A minibinder for dynein light chain

The target was a dynein light chain from the Brassicaceae, possibly just one domain of the protein.

Target sequence: MNDARRKKSVNGGAPAQTNPDDRRSSLPELEASPPAGKRAVVKSADMKEDMQKEAIDIAITAFEKFGVEKDIAENIKKEFDKKHGATWHCIVGRNFGSYVTHETNHFVYFYLDQKAVLLFKSG

Starting binder, 65 residues: QPKKITVIMDPKEGDGITYSISDGVYTAEFYPEDSNIPFVVVVDTKEELEEGIRILKEEYEKLKQ

The predicted pose of the binder on its target:
């Protein structure tokens, strides 16, 4: 019922996806929607895209396993240390300012729903 | 190992922050005057810590204008 197709005749213009086919998400993309983090939005990155996706996946898992942000941040950092070598640092929270020194190609800042995750290698 | 400094300014009202940081870096967490938004600095030396705090305060003041 949602997503009227309101006539697709595209209305035109620049935004080609003005209103995507309405059933673009007729299925919850997965039937297996993530319970805690529905949408990841990378806000700033100096990191290869494969590693960015890995960071997001690890963060989603951490949010599913732990309820306290301290434990979530610790898990993300430890997984990255294990997979990519020390030393990574992770900040989880919402609405914070930050100034960090990091190695090039090893920095990502993204949101999962309303929570921000900042992950970077330094030291 | 080239290093880079990145500043994130995305202030809104929010909860405190939580983080996991290993040894070998210097960190500071503070709230700029009249703000309930936490700011955090993570750098390699104590001298950079003072500079990071100063820069974050300056950036916040620009945002307020």

The site centred on two target strands, T87 to V92 and F96 to E103, with a helix bearing E69 to K77 alongside. The starting binder engaged them through backbone hydrogen bonds: its strand 2 paired with target C90 and V92, while its strands 1 and 4 ran along either side of the stretch from G97 to H102. Several aliphatic binder side chains gathered around target Y99.

All structures and binding outcomes here were computed predictions, not measurements. Each trial edited the incumbent, the best binder so far, and its edits were dropped unless the variant took over.

Trial 1. Carrying V7->I + G16->A + V25->K + P38->I, the binder was predicted to attach far less firmly. In the incumbent, V7 rested on target Y99, V25 on target H89 and S122, and P38 paired with the backbone of target G97, while G16 only grazed the surface. The variant could not be placed reliably. Replacing a loop glycine and proline may have disturbed the approach to the strands, though the other edits could also have been responsible.

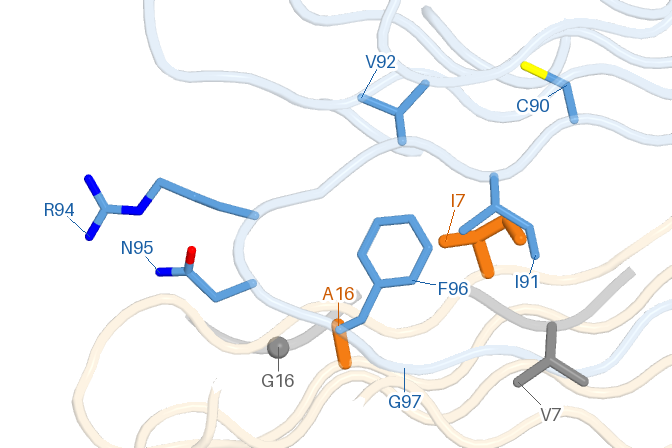
V7->I and G16->A on the incumbent's pose near target I91, R94 and F96, with old side chains gray, new ones orange and target residues blue. Here and below, any dashes link polar atoms that lie close in one sampled model; some don't hold up in repeat predictions, and the text doesn't count them.

Trial 2. Incorporating T6->I + T18->S + Y19->A boosted predicted affinity, and this variant became the incumbent. Binder I6 kept the backbone bond to target V100 and lay against H102, where threonine had made a hydrogen bond. Binder S18 added a hydrogen bond to the backbone of target K70. A19 largely gave up the tyrosine's contact with target I91, so that ring appeared dispensable, but no single edit could be credited.

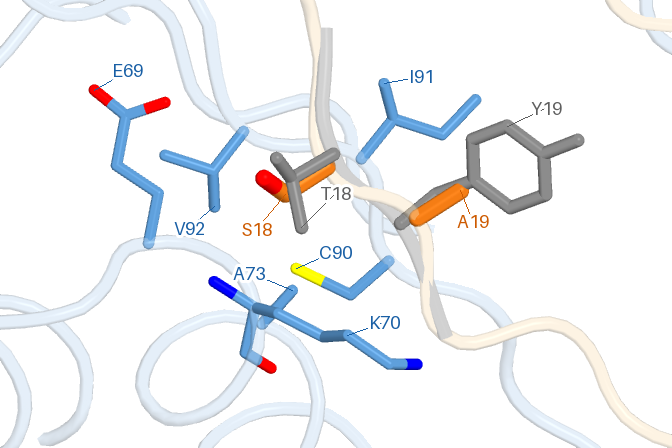
T18->S and Y19->A beside target E69, K70, A73 and I91.

Trial 3. What S18->E + L56->P did to modelled binding was weaken it greatly. Binder S18 had sat against target E69 and K70, and L56 against target S98 and Y99. No dependable complex emerged. Glutamate could have been repelled by target E69, and proline, which lacks a backbone NH, could have distorted the binder's helix.

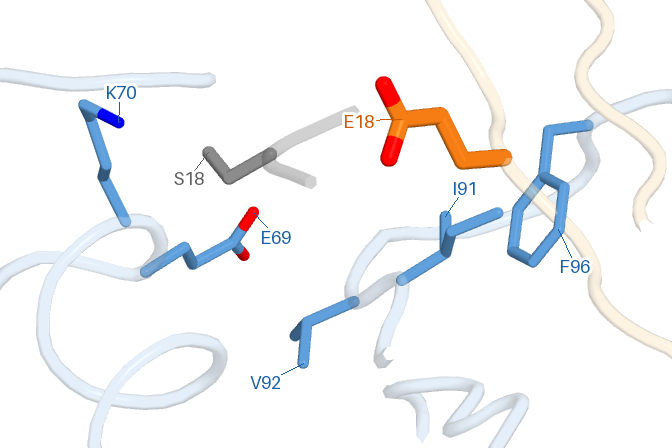
S18->E on the incumbent's pose, with target E69, K70 and V92.

Trial 4. With K12->N + V25->T + V40->Q + V42->M, the binder was expected to hold much less firmly. Binder K12 and V25 had touched target N95 and H89, respectively. V40 and V42 had paired with the target backbone while covering its I91, V100 and F120. The variant's position was uncertain, but polar glutamine and longer methionine plausibly fitted this nonpolar surface worse than the compact, strand-favoring valines.

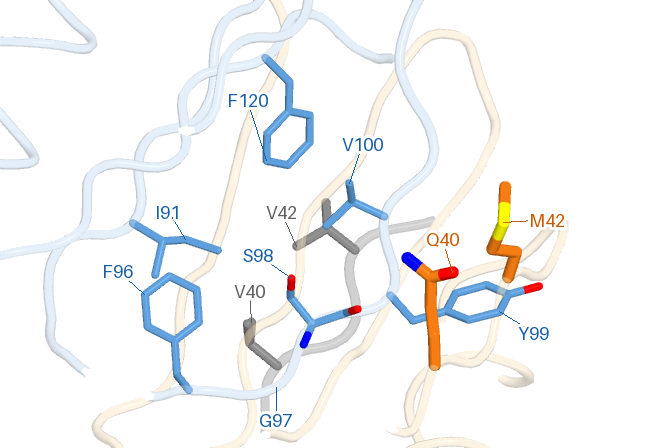
V40->Q and V42->M on the incumbent's pose, with target I91, V100 and F120.

Trial 5. Incorporating I5->F + L56->N sharply reduced predicted affinity. Both original side chains had leaned on target Y99, one from strand 1 and one from the helix, and the variant found no convincing placement. Phenylalanine may have crowded that cluster, or asparagine may have deprived it of nonpolar surface.

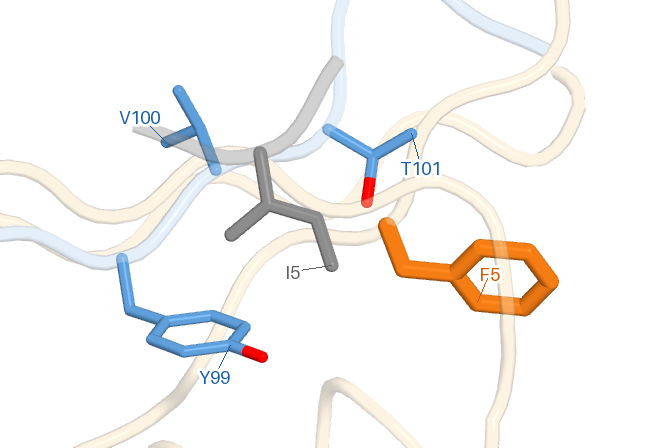
I5->F on the incumbent's pose, with target Y99, V100 and T101.

Trial 6. The effect of K4->Y + I8->Y + S22->H was to weaken computed binding severely. Binder K4 had formed a salt bridge with target D46, I8 had nestled among target F107, Y109 and L118, and S22 had hydrogen-bonded to target K77. Without a trustworthy new structure, the lost charge and the bulk of three added rings all remained possible causes.

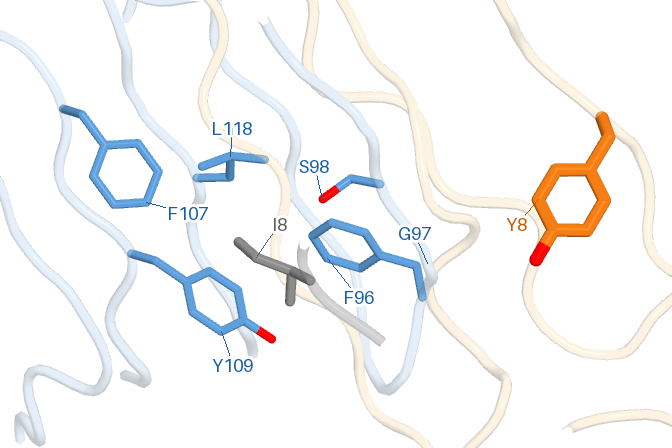
I8->Y on the incumbent's pose, with target F107, Y109 and L118.

Trial 7. Carrying I8->L + E13->R + D15->K, the binder was predicted to attach far more loosely. None of the new residues held a stable contact. Position 8 lost its hydrophobic partners and its backbone bond to target S98, and binder P2 and K3 lost contacts too. Leucine's different branching may have mattered, as may reversing two negative charges near target R94.

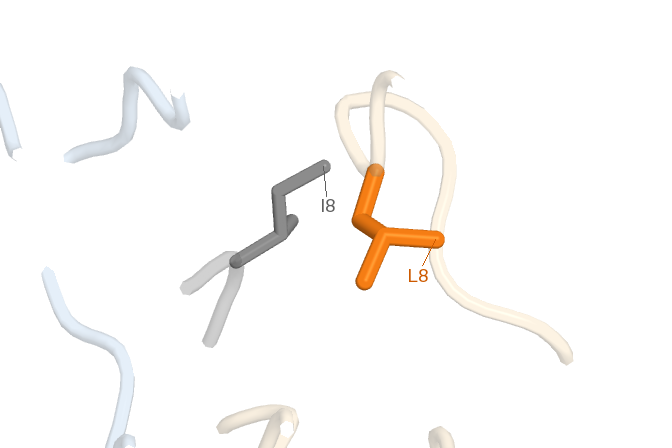
I8->L, with the old binder laid onto the new pose and no target residue near enough to draw.

Trial 8. Incorporating I6->T + I55->V raised predicted affinity, giving a new incumbent. The restored T6 regained its hydrogen bond to target H102, and the smaller V55 still reached target Y99. Binder I5 picked up target T101, although K4 lost its bridge to target D46 and I8 its contact with target L118. This mixed exchange did not clearly explain the gain.

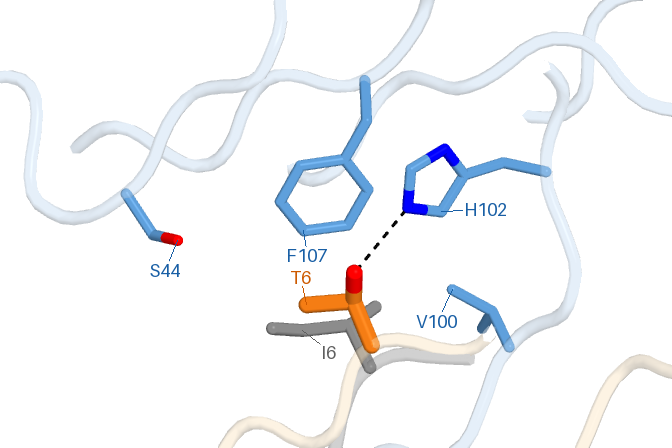
I6->T beside target S44, V100, H102 and F107.

Trial 9. What Q1->R + D10->N + S22->Y + F39->H did to modelled binding was weaken it drastically. Binder Q1 had touched target E103, and F39 had covered target G97. D10 had hydrogen-bonded to target Y109 and Y111, and S22 to target K77. The complex could no longer be modelled with confidence. Neutral asparagine might have been a poorer partner for the tyrosine hydroxyls, but four simultaneous edits left the cause open.

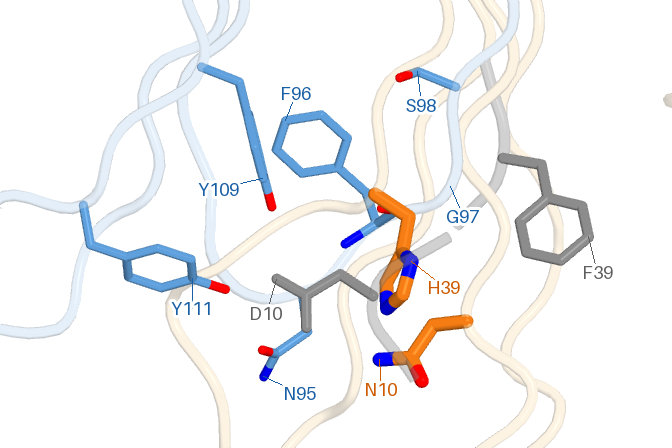
D10->N and F39->H on the incumbent's pose, with target G97, Y109 and Y111.

Trial 10. With D10->Y + E13->L + D15->Q, the binder was expected to attach much less firmly. Binder Y10 still hydrogen-bonded to target Y109 and Y111, and added packing against N95 and F96. However, L13 lost the backbone hydrogen bond to target N95, and Q15 the salt bridge to target R94. The extra packing apparently could not compensate for stripping three acidic groups from this segment.

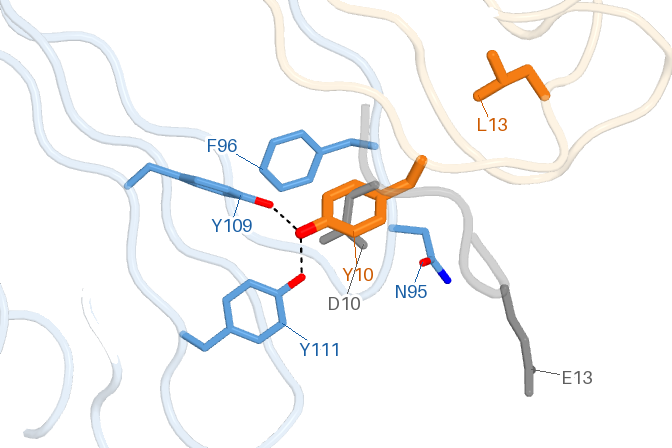
D10->Y and E13->L near target N95, F96, Y109 and Y111, with the old binder laid onto the new pose.

Trial 11. Incorporating P2->E + T6->I + P11->M + K12->E boosted computed affinity, and all four edits were carried forward. Binder E2 added a backbone hydrogen bond to target T104, and I6 again traded its hydrogen bond to target H102 for packing. M11 reached target F96, where proline had made no lasting contact, and E12 lay against target R94 instead of N95. The salt bridge to R94 passed from binder D15 to D10, and binder K4 regained target D46. A more acidic, adaptable loop probably helped, though no edit was tested alone.

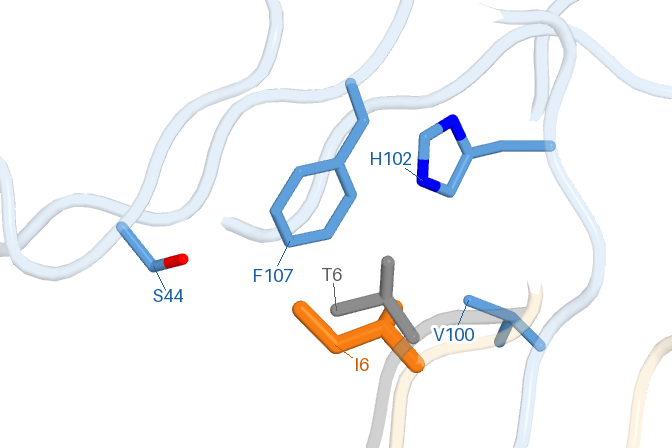
T6->I beside target S44, V100, H102 and F107.

Trial 12. The effect of D23->V + I37->M + V42->Q + L56->F was to weaken predicted binding greatly. Binder D23 had merely brushed target T87, but I37 had rested on target N95 and F96, V42 on target V100 and F120, and L56 on target G97 to Y99. No reliable arrangement was found. An amide in the nonpolar patch or a bulky ring beside target Y99 could have been the obstacle.

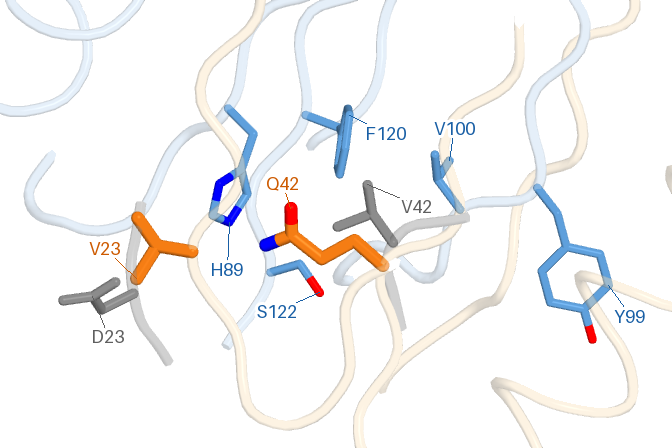
V42->Q and D23->V on the incumbent's pose, with target H89, V100 and F120.

Trial 13. Carrying E2->Q + D10->I + D44->L, the binder was predicted to hold far less firmly. Binder D10 had linked target R94, N95, F96, Y109 and Y111, and D44 had hydrogen-bonded to target S122 and G123. The variant's placement was doubtful, but aliphatic side chains could not have reproduced the carboxylates' bonds. Binder E2 had held target T104 through its backbone, making that edit a less likely cause.

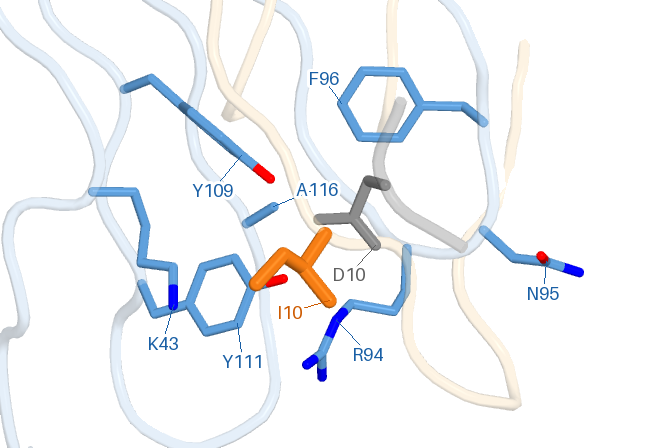
D10->I on the incumbent's pose, with target R94, Y109 and Y111.

Trial 14. Incorporating D10->W + F39->D cut modelled affinity steeply, leaving no credible complex. Tryptophan removed the carboxylate that had bridged to target R94, and aspartate put a charge where the binder's phenyl ring had covered target G97. Glycine leaves the backbone exposed, which often suits a flat ring, so either edit could have been costly.

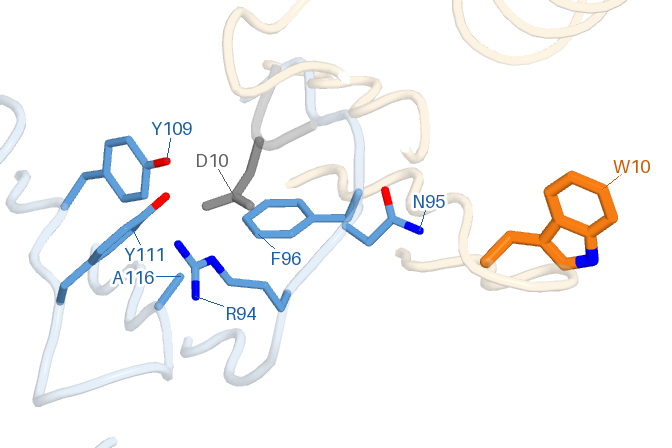
D10->W on the incumbent's pose, with target R94, F96, Y109 and Y111.

Trial 15. What G14->I + S22->N + F39->N did to computed binding was weaken it severely. The binder shifted: N22 lost the serine's bonds to target K77 and H89, N39 scarcely reached target G97, and I14 made no consistent contact. Even the unedited I8 left target F96 and F107, and D10 lost its bridge to target R94, suggesting that local changes had unsettled the wider interface.

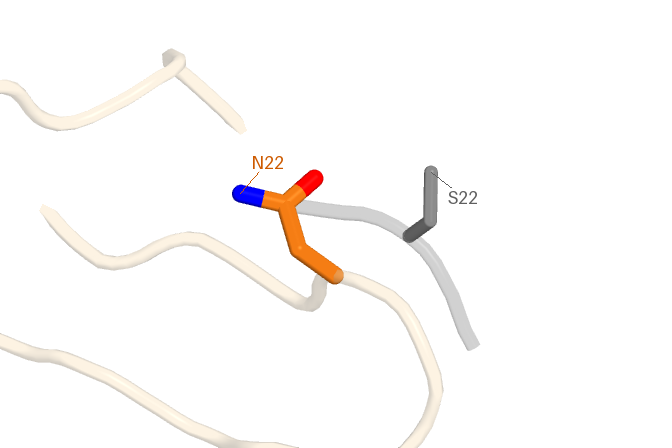
S22->N, with the old binder laid onto the new pose and no target residue near enough to draw.

Trial 16. With G16->L + V55->N, the binder was expected to attach much more weakly. Binder G16 had paired with the backbone of target R94, and V55 had touched target Y99. The variant had no well-defined position. Leucine may have restricted the loop's conformation, and asparagine may have disrupted packing that both isoleucine and valine had provided.

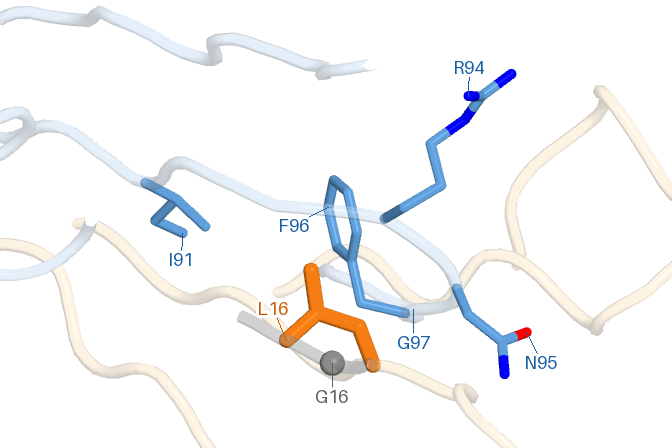
G16->L on the incumbent's pose, with target R94, N95 and F96.

The best design came from trial 11. It differed from the start by P2->E + T6->I + P11->M + K12->E + T18->S + Y19->A + I55->V, had a confidently modelled interface, and was predicted to bind far better.

Final sequence: QEKKIIVIMDMEEGDGISASISDGVYTAEFYPEDSNIPFVVVVDTKEELEEGIRVLKEEYEKLKQ

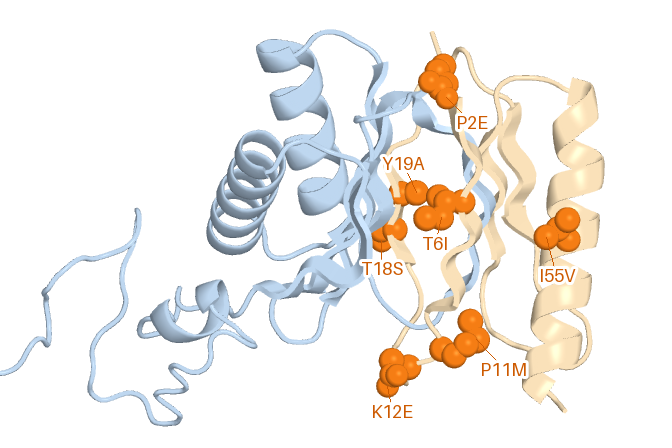
The final complex, with the target pale blue, the binder pale orange and side chains that differ from the start as orange spheres.

The predictions favored a binder that kept its backbone pairing with the target, through positions 4, 6 and 8, positions 18 and 20, and positions 38, 40 and 42. On that frame they favored branched aliphatic side chains: binder I8 against target F107 and Y109, V40 and V42 along the target strand, and I5, V7, V55 and L56 around target Y99. Binder F39 supplied a flat cover for target G97. Position 6 accepted threonine or isoleucine, and small residues sufficed at 18 and 19.

Among polar contacts, the predictions favored binder D10 between target R94, Y109 and Y111, an acidic loop following it, a small S22 beside target K77, and D44 beside target S122. Because edits always came in groups, these preferences were inferences. The changes to avoid, on the same evidence, were removing negative charge near target R94, putting polar groups into the hydrophobic contacts, forcing rings into aliphatic positions, replacing the binder's loop glycines at 14 and 16, and placing proline in its helix.